Side-chain changes in a minibinder against a MOSC domain-containing protein

The target was a MOSC domain-containing protein: MTDGTVVALSRSSTHTFRKDRKEELQFTEGHGIEGDAHAGKKVKHRSRVKKDPNAPNLRQVHLIHEELFHFLSSEYNISVQPGFMGENVTTAGIDLLELPTGAILKLGNEVTIQVTGLRNPCNQLNSIDPTLMSRVLQKQDDGSIIRLAGIMAIVLKGGKVQVNDYVSVELPEGPHNPLKPV

The starting minibinder was: MKKELIKKLSSDDAEAFLYRKGDGYLLKLIIGDRTKYVEIKYPSMNAIKIYFRLFGIDYKALKER

The two are predicted to dock like this:
């Protein structure tokens, strides 16, 4: 059963903010995306390396649904192209933010990833538009925070993903937990 | 450009209209006294629900007409 579509793919060999568009990406089990600076089995952010250098990398793949970009354009006149917010996989037709922790996404015929949490937006988003950070990290009146900048995942089964591949969702067994920042 | 209505969803305080427009689609959302337009290429019920949630509309209350 297909739930959505891969509309764009992006990667960067450096720890740059924006990623470059590609027609296909190679995913490696437990590692991430070939040629992407965030690939690896262990944490790579310096503060997390100092805390626990052997902690598993839970941020191997970053996904954003393209509906966010159209919403930002329509509501705030902010133009964001795929890869500009650092995501590897841009989807259509899947509400990524409603997925429970541990949901399985099948990308095309070969690749399986597991959702680990929400992407924490960073201040570098404001280089696109000075208000963009506040549009995707929204503090509510009750003190809760809504994060719209997509989700993070790990690679369970590797392979190739191409633009226009289908995406399907398998929900985890047992009680479902909402996503938290990872 | 002429547009052709394909689908309408409504609730007590929101309506959505999906039109075919050229080689793409136009989504018109009426939310209270506001009207919003979104041009889209990959229309689906799931995509429409994502837009509703982004605009703060509870799509579970919306019904197709």

All structures and outcomes here were computed, and none was checked by experiment.

The first mutant of the starting design, which served as the initial template, had histidine in place of Tyr42, leucine in place of Ile50 and alanine in place of Leu54. Tyr42, in a loop, had touched target Val7 and Ala92. On the binder's helix, Ile50 had rested against target His65, Glu67, Gly93, Ile94 and Asp95, and Leu54 against target Glu67, Leu68, Phe71 and Leu148. The mutant ranked worse and could not be placed reliably on the target. Alanine may have left a largely nonpolar patch uncovered, though its effect was not isolated.

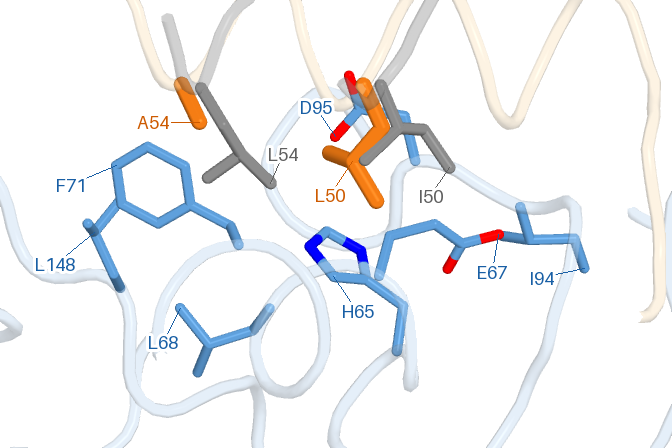
Leucine in place of Ile50 and alanine in place of Leu54 are overlaid on the template's pose near target His65, Leu68 and Phe71, with old side chains gray, new ones orange and target residues blue. The close-ups each come from a single predicted structure, whose polar contacts are dashed; the discussion ignores those that don't recur across predictions.

Next came tyrosine in place of Asn46 and tryptophan in place of both Ala47 and Leu54, all on the helix. Asn46 had hydrogen-bonded to the backbone of target Gly93, Ala47 had touched target Glu67, and Leu54 had covered the nonpolar patch. The result was a large predicted loss. No dependable complex emerged, perhaps because the rings were too bulky for this face of the helix.

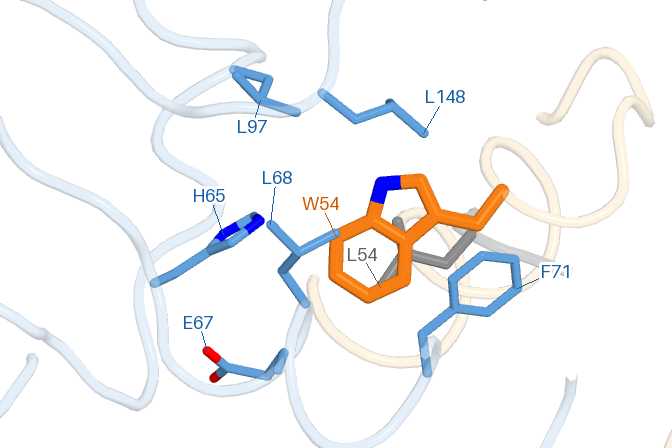
Tryptophan in place of Leu54 is shown with target Leu68, Phe71 and Leu148.

Tyrosine in place of Lys36, a strand residue that had formed a salt bridge with target Glu75, was paired with tryptophan in place of Ala47, beside target Glu67. The calculation strongly disfavored the pair and left its position uncertain. Crowding at binder position 47 would fit both this mutant and the previous one, although removing the salt bridge could also have mattered.

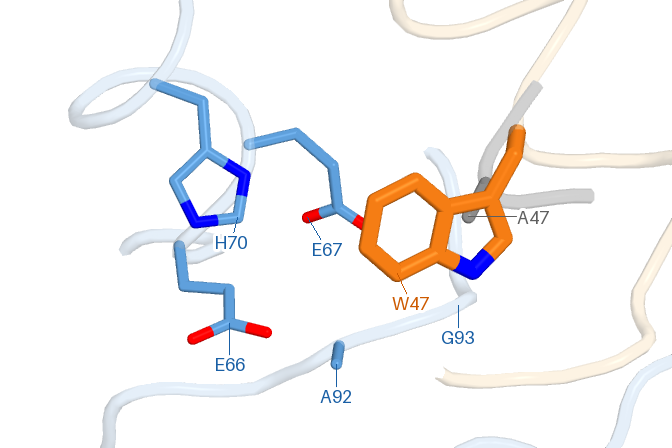
Tryptophan in place of Ala47 is shown with target Glu66, Glu67 and Gly93.

Another mutant had asparagine in place of Arg34, a strand residue that had grazed target Glu75, and methionine in place of Leu54 on the nonpolar patch. It was predicted to diminish binding. There was no trustworthy pose to inspect, but flexible methionine may have fitted less snugly than branched leucine, or the acidic target may have suited arginine better than asparagine.

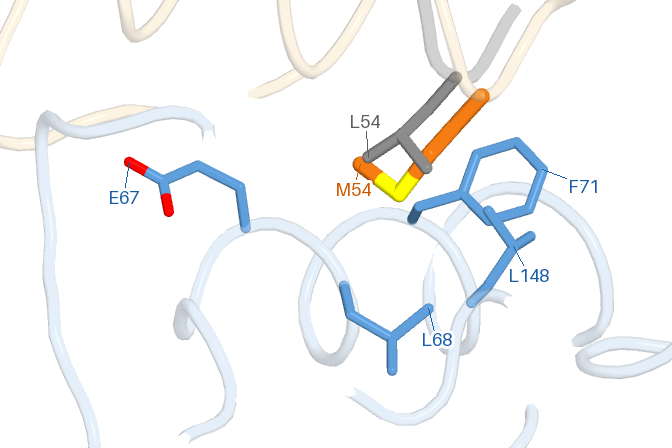
Methionine in place of Leu54 appears beside target Leu68, Phe71 and Leu148.

Threonine in place of Tyr42, valine in place of Arg53 and tryptophan in place of Phe55 came together. Tyr42 had met target Val7 and Ala92. On the helix, Arg53 had formed salt bridges with target Asp95 and Glu98, and Phe55 had leaned on target Phe71 and Glu75. Predicted binding was essentially unchanged, and the template stayed. Thr42 made no lasting contact and Val53 only brushed target Asp95, but Trp55 lay against target Phe71, Ser74 and Glu75, hydrogen-bonding to the glutamate. Binder Tyr51 also gained a hydrogen bond to target His70, so gains may have offset losses.

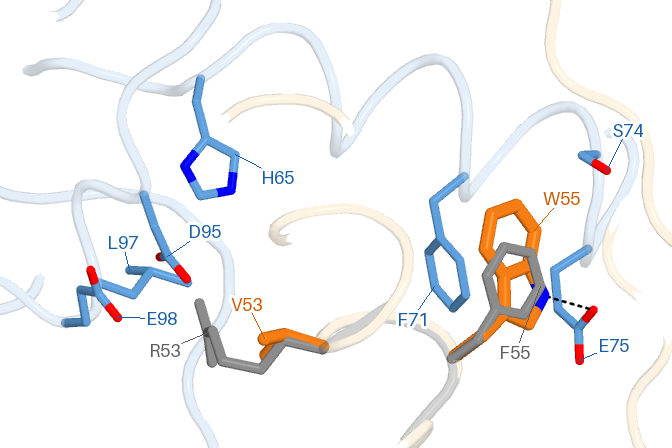
Tryptophan in place of Phe55 and valine in place of Arg53 are shown with target Phe71, Glu75, Asp95 and Glu98.

The following mutant had threonine in place of Lys41, a loop residue without a steady partner, and serine in place of Ala47, which had touched target Glu67. It was predicted to boost binding greatly and became the template. Thr41 hydrogen-bonded to target Glu66, while Ser47 kept the contact with target Glu67 and added a hydrogen bond to it. Small hydroxyl side chains probably suited these carboxylates by donating hydrogen bonds without crowding, though neither change could be credited alone.

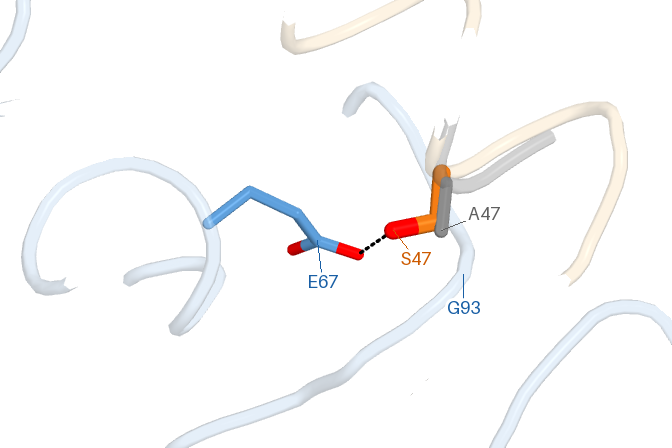
Serine in place of Ala47 is shown with target Glu67 and Gly93.

Glutamine in place of Ser47, the partner of target Glu67, was then combined with valine in place of Arg53, the partner of target Asp95 and Glu98. This mutant ranked far worse, with no reliable placement. Because Val53 had been tolerated earlier in different company, suspicion fell mainly on glutamine, which, like tryptophan, may have been too large for the site.

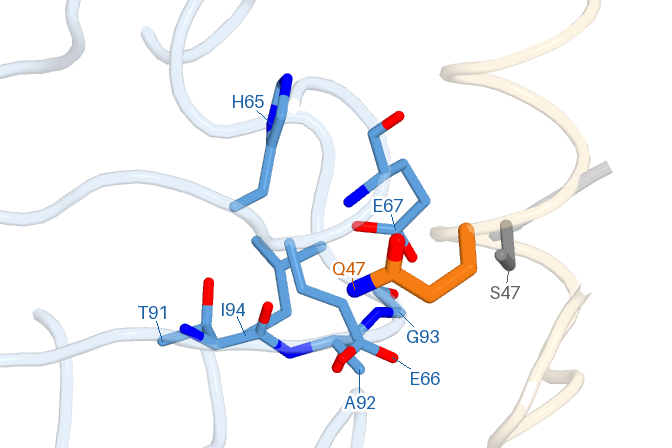
Glutamine in place of Ser47 is overlaid on the template's pose near target Glu66, Glu67 and Gly93.

The next changes were glutamate in place of Asp12, valine in place of Lys36 and aspartate in place of Tyr42. Asp12, in a loop, had lacked steady contact, Lys36 had paired with target Glu75, and Tyr42 by now lay on target Thr5, Ala92 and Gly93. The calculation favored this mutant, making it the template. Glu12 remained unengaged and Val36 only skimmed target Ser74 and Glu75, but binder Arg34 took over the salt bridge and the backbone of binder Tyr37 hydrogen-bonded to target Ser74. These strand contacts may have outweighed two apparent costs: Asp42 sat near the like charge of target Glu67, and binder Asn46 lost its hydrogen bond to target Gly93.

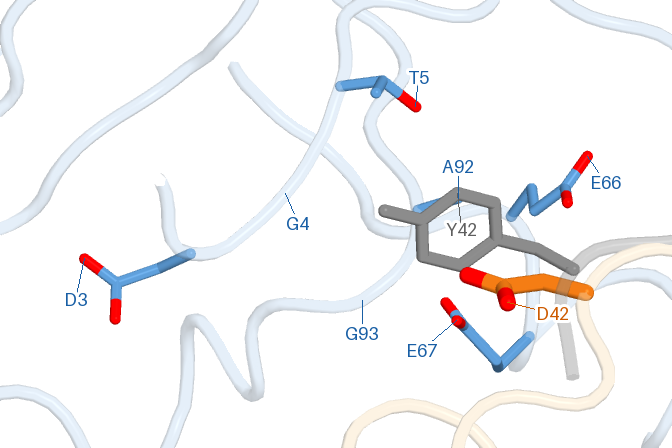
Aspartate in place of Tyr42 appears with target Thr5, Glu67 and Ala92.

Glutamate in place of Val38 accompanied lysine in place of Ile50. Val38, on the strand, had touched target His70 and Ser74, and Ile50 had sat between target His65, Glu67 and the loop from Gly93 to Asp95. The pair was expected to hurt badly. No convincing complex formed, plausibly because charged groups are costly to strip of water and bury where nonpolar ones had been.

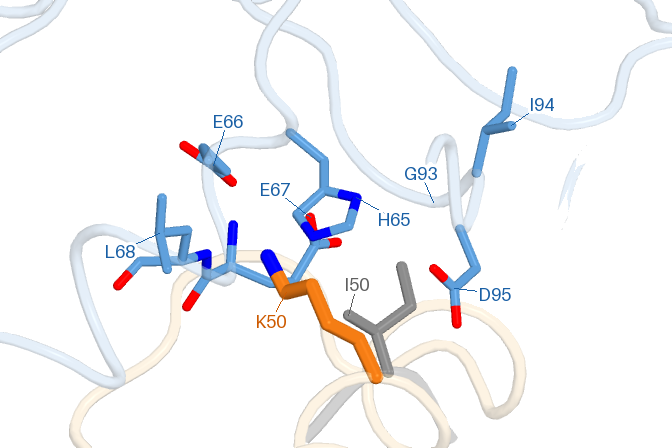
Lysine in place of Ile50 is overlaid on the template's pose near target His65, Ile94 and Asp95.

Leucine in place of Ile6, glutamate in place of Lys60 and methionine in place of Leu62 altered the first strand and a loop, at positions with no steady target contact. There was a predicted gain, and all three were carried into the template. The new residues did not engage the target either, so the contacts did not explain the result.

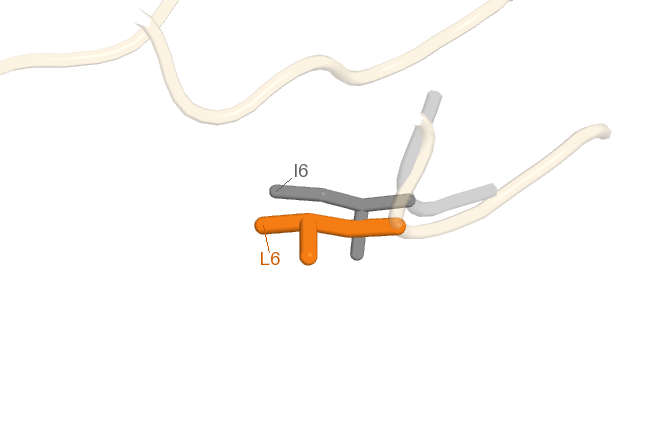
Leucine in place of Ile6 is shown with no target residue close enough to draw.

Then came lysine in place of Arg20, aspartate in place of Tyr37 and glutamine in place of Arg65. Only Tyr37 had held the target, through its backbone hydrogen bond to target Ser74. The ranking hardly moved, and the template was retained. Asp37 merely grazed that serine, suggesting that the hydrogen bond was dispensable.

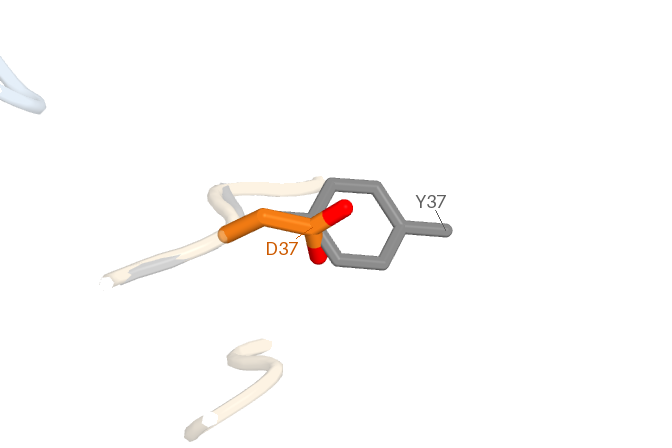
Aspartate in place of Tyr37 is shown with no target residue in drawing range.

A further mutant carried tyrosine in place of Arg34, glutamine in place of Tyr37 and arginine in place of Ile50. The old residues had met, respectively, target Glu75, target Ser74 and the target surface around His65 and Ile94. A large predicted loss followed, and the pose was uncertain. As with lysine, a long charged side chain may have fitted position 50 poorly despite the nearby acids, though the Arg34 salt bridge was removed too.

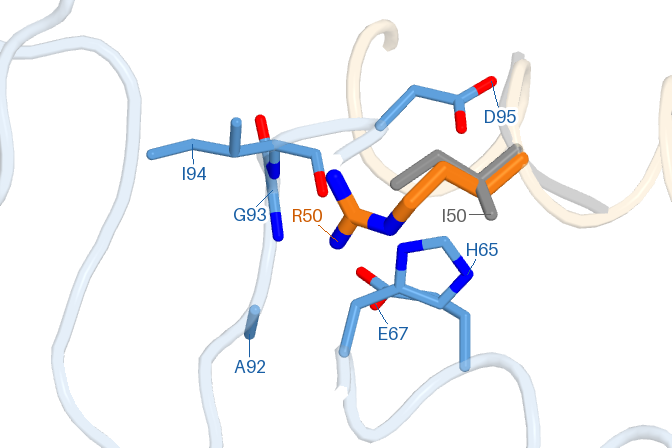
Arginine in place of Ile50 is overlaid on the template's pose near target His65, Glu67 and Asp95.

Glutamate in place of Lys2 and lysine in place of Asp33, both in loops, joined leucine in place of Ile48 on the helix. None of the old residues had a steady target partner. The calculation was indifferent, and the changes were not kept. The replacements found no partners either, which probably explained the tolerance.

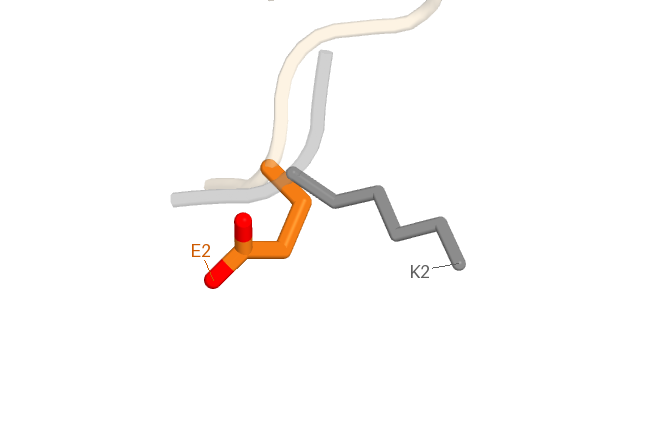
Glutamate in place of Lys2 is shown without any nearby target residue.

Arginine in place of Lys7, on the first strand, was tried with aspartate in place of Tyr37 and leucine in place of Ile48. Their one steady contact had been the Tyr37 backbone bond to target Ser74. This mutant ranked about level with the template and did not replace it. Asp37 again only brushed the serine, further suggesting that the bond mattered little.

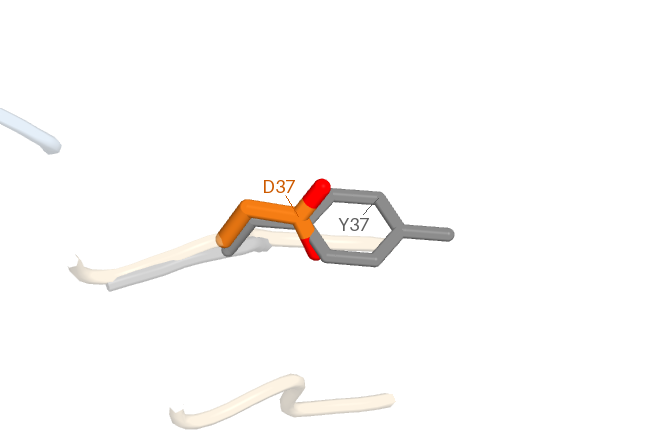
Aspartate in place of Tyr37 appears with no target residue near enough to include.

The next mutant had proline in place of Val36, valine in place of Ile50 and serine in place of Arg53. Val36 had skimmed target Ser74, Ile50 had occupied its site by target His65 and Ile94, and Arg53 had bridged target Asp95 and Glu98 while touching target Leu97. It was strongly disfavored by the calculation. Pro36 grazed target Glu75, Val50 kept isoleucine's partners, Ser53 offered only a hydrogen bond to target Asp95, and binder Leu54 lost touch with target Leu148. A strand strained by proline, looser packing and missing salt bridges could each have contributed.

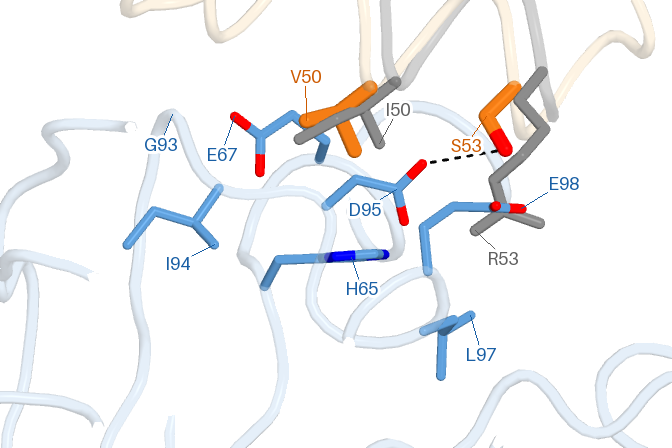
Valine in place of Ile50 and serine in place of Arg53 are shown with target His65, Ile94, Asp95 and Glu98.

Phenylalanine in place of Leu9 and aspartate in place of Ala14 changed strand positions that had made no lasting target contact. Predicted binding stayed about the same, as did the template. Neither new residue engaged the target, and although binder Leu54 lost its contact with target Leu148, that apparently cost little.

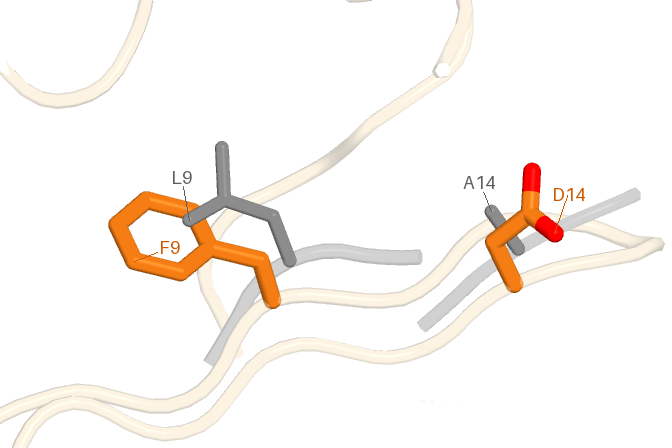
Phenylalanine in place of Leu9 and aspartate in place of Ala14 are shown with no target residue in range.

Serine in place of Ile40, leucine in place of Asn46 and valine in place of Leu54 followed. Ile40, on the strand, had lightly touched target His70. Asn46 lay against target Gly93 and by now hydrogen-bonded to the backbone of target Asp3, while Leu54 covered the nonpolar patch. The combination was predicted to diminish binding sharply and gave no credible pose. Leucine's side chain cannot hydrogen-bond and valine has a shorter reach, so either change may have been involved.

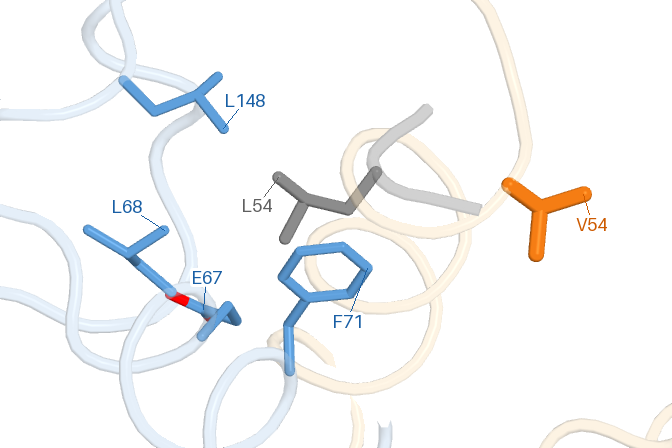
Valine in place of Leu54 is overlaid on the template's pose near target Leu68, Phe71 and Leu148.

Another mutant put tryptophan in place of Val36, glutamate in place of Arg53 and phenylalanine in place of Leu54. On the target, these had respectively grazed Ser74, paired with Asp95 and Glu98, and covered the nonpolar patch. It ranked far worse. Trp36 hydrogen-bonded to target Glu75 and Phe54 kept leucine's partners, but Glu53 sat near the negative target Glu98. Binder Tyr37, Ile50 and Phe55 lost their respective contacts with target Ser74, His65 and Glu75. Repulsion and added bulk may have unsettled the fit.

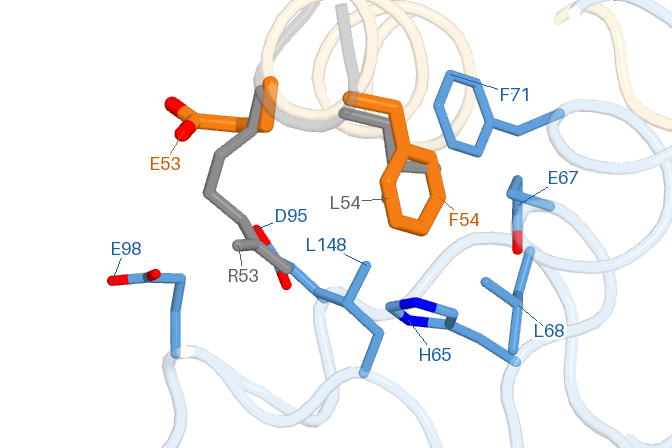
Phenylalanine in place of Leu54 and glutamate in place of Arg53 are shown with target Phe71, Asp95, Glu98 and Leu148.

The best design overall carried Leu6, Glu12, Val36, Thr41, Asp42, Ser47, Glu60 and Met62. It ranked far better than the start and had a confidently predicted interface. Its sequence was: MKKELLKKLSSEDAEAFLYRKGDGYLLKLIIGDRTVYVEITDPSMNSIKIYFRLFGIDYEAMKER

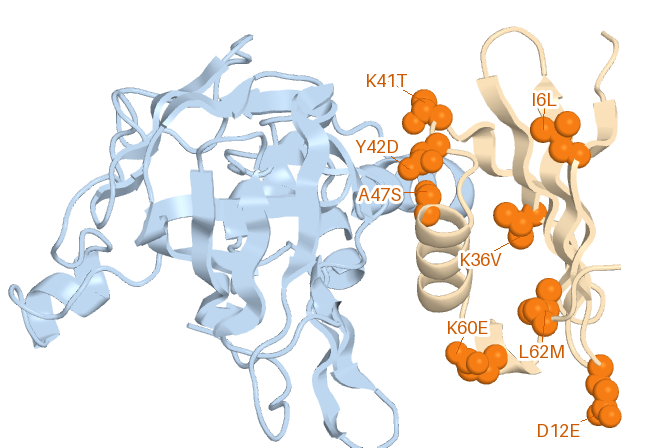
The final complex is shown with the target pale blue, the binder pale orange and side chains that differ from the start as orange spheres.

Against this target, the predictions favored a closely fitted nonpolar helix face bordered by partners for acidic side chains. Binder Ile50 lay between target His65 and the Gly93 to Asp95 loop, Leu54 covered target Leu68, Phe71 and Leu148, and the aromatic Tyr51 and Phe55 met target His70 and Phe71, respectively. From the strand, Val38 added nonpolar contact with target His70 and Ser74. Around this center, the calculation favored small hydroxyl side chains at binder positions 41 and 47, facing target Glu66 and Glu67. The best design also kept Asn46 for the target's backbone, Arg34 for target Glu75 and Arg53 for target Asp95 and Glu98, although one mutant gave up Arg53 without a net predicted loss.

The predictions disfavored mutants with large residues at binder position 47, charges at 38 or 50, or an acid at 53, as well as every mutant that replaced Ile50 or Leu54. Changes away from the interface were mostly neutral, with one unexplained predicted gain. Since changes always came in groups, each preference for a single position remained an inference.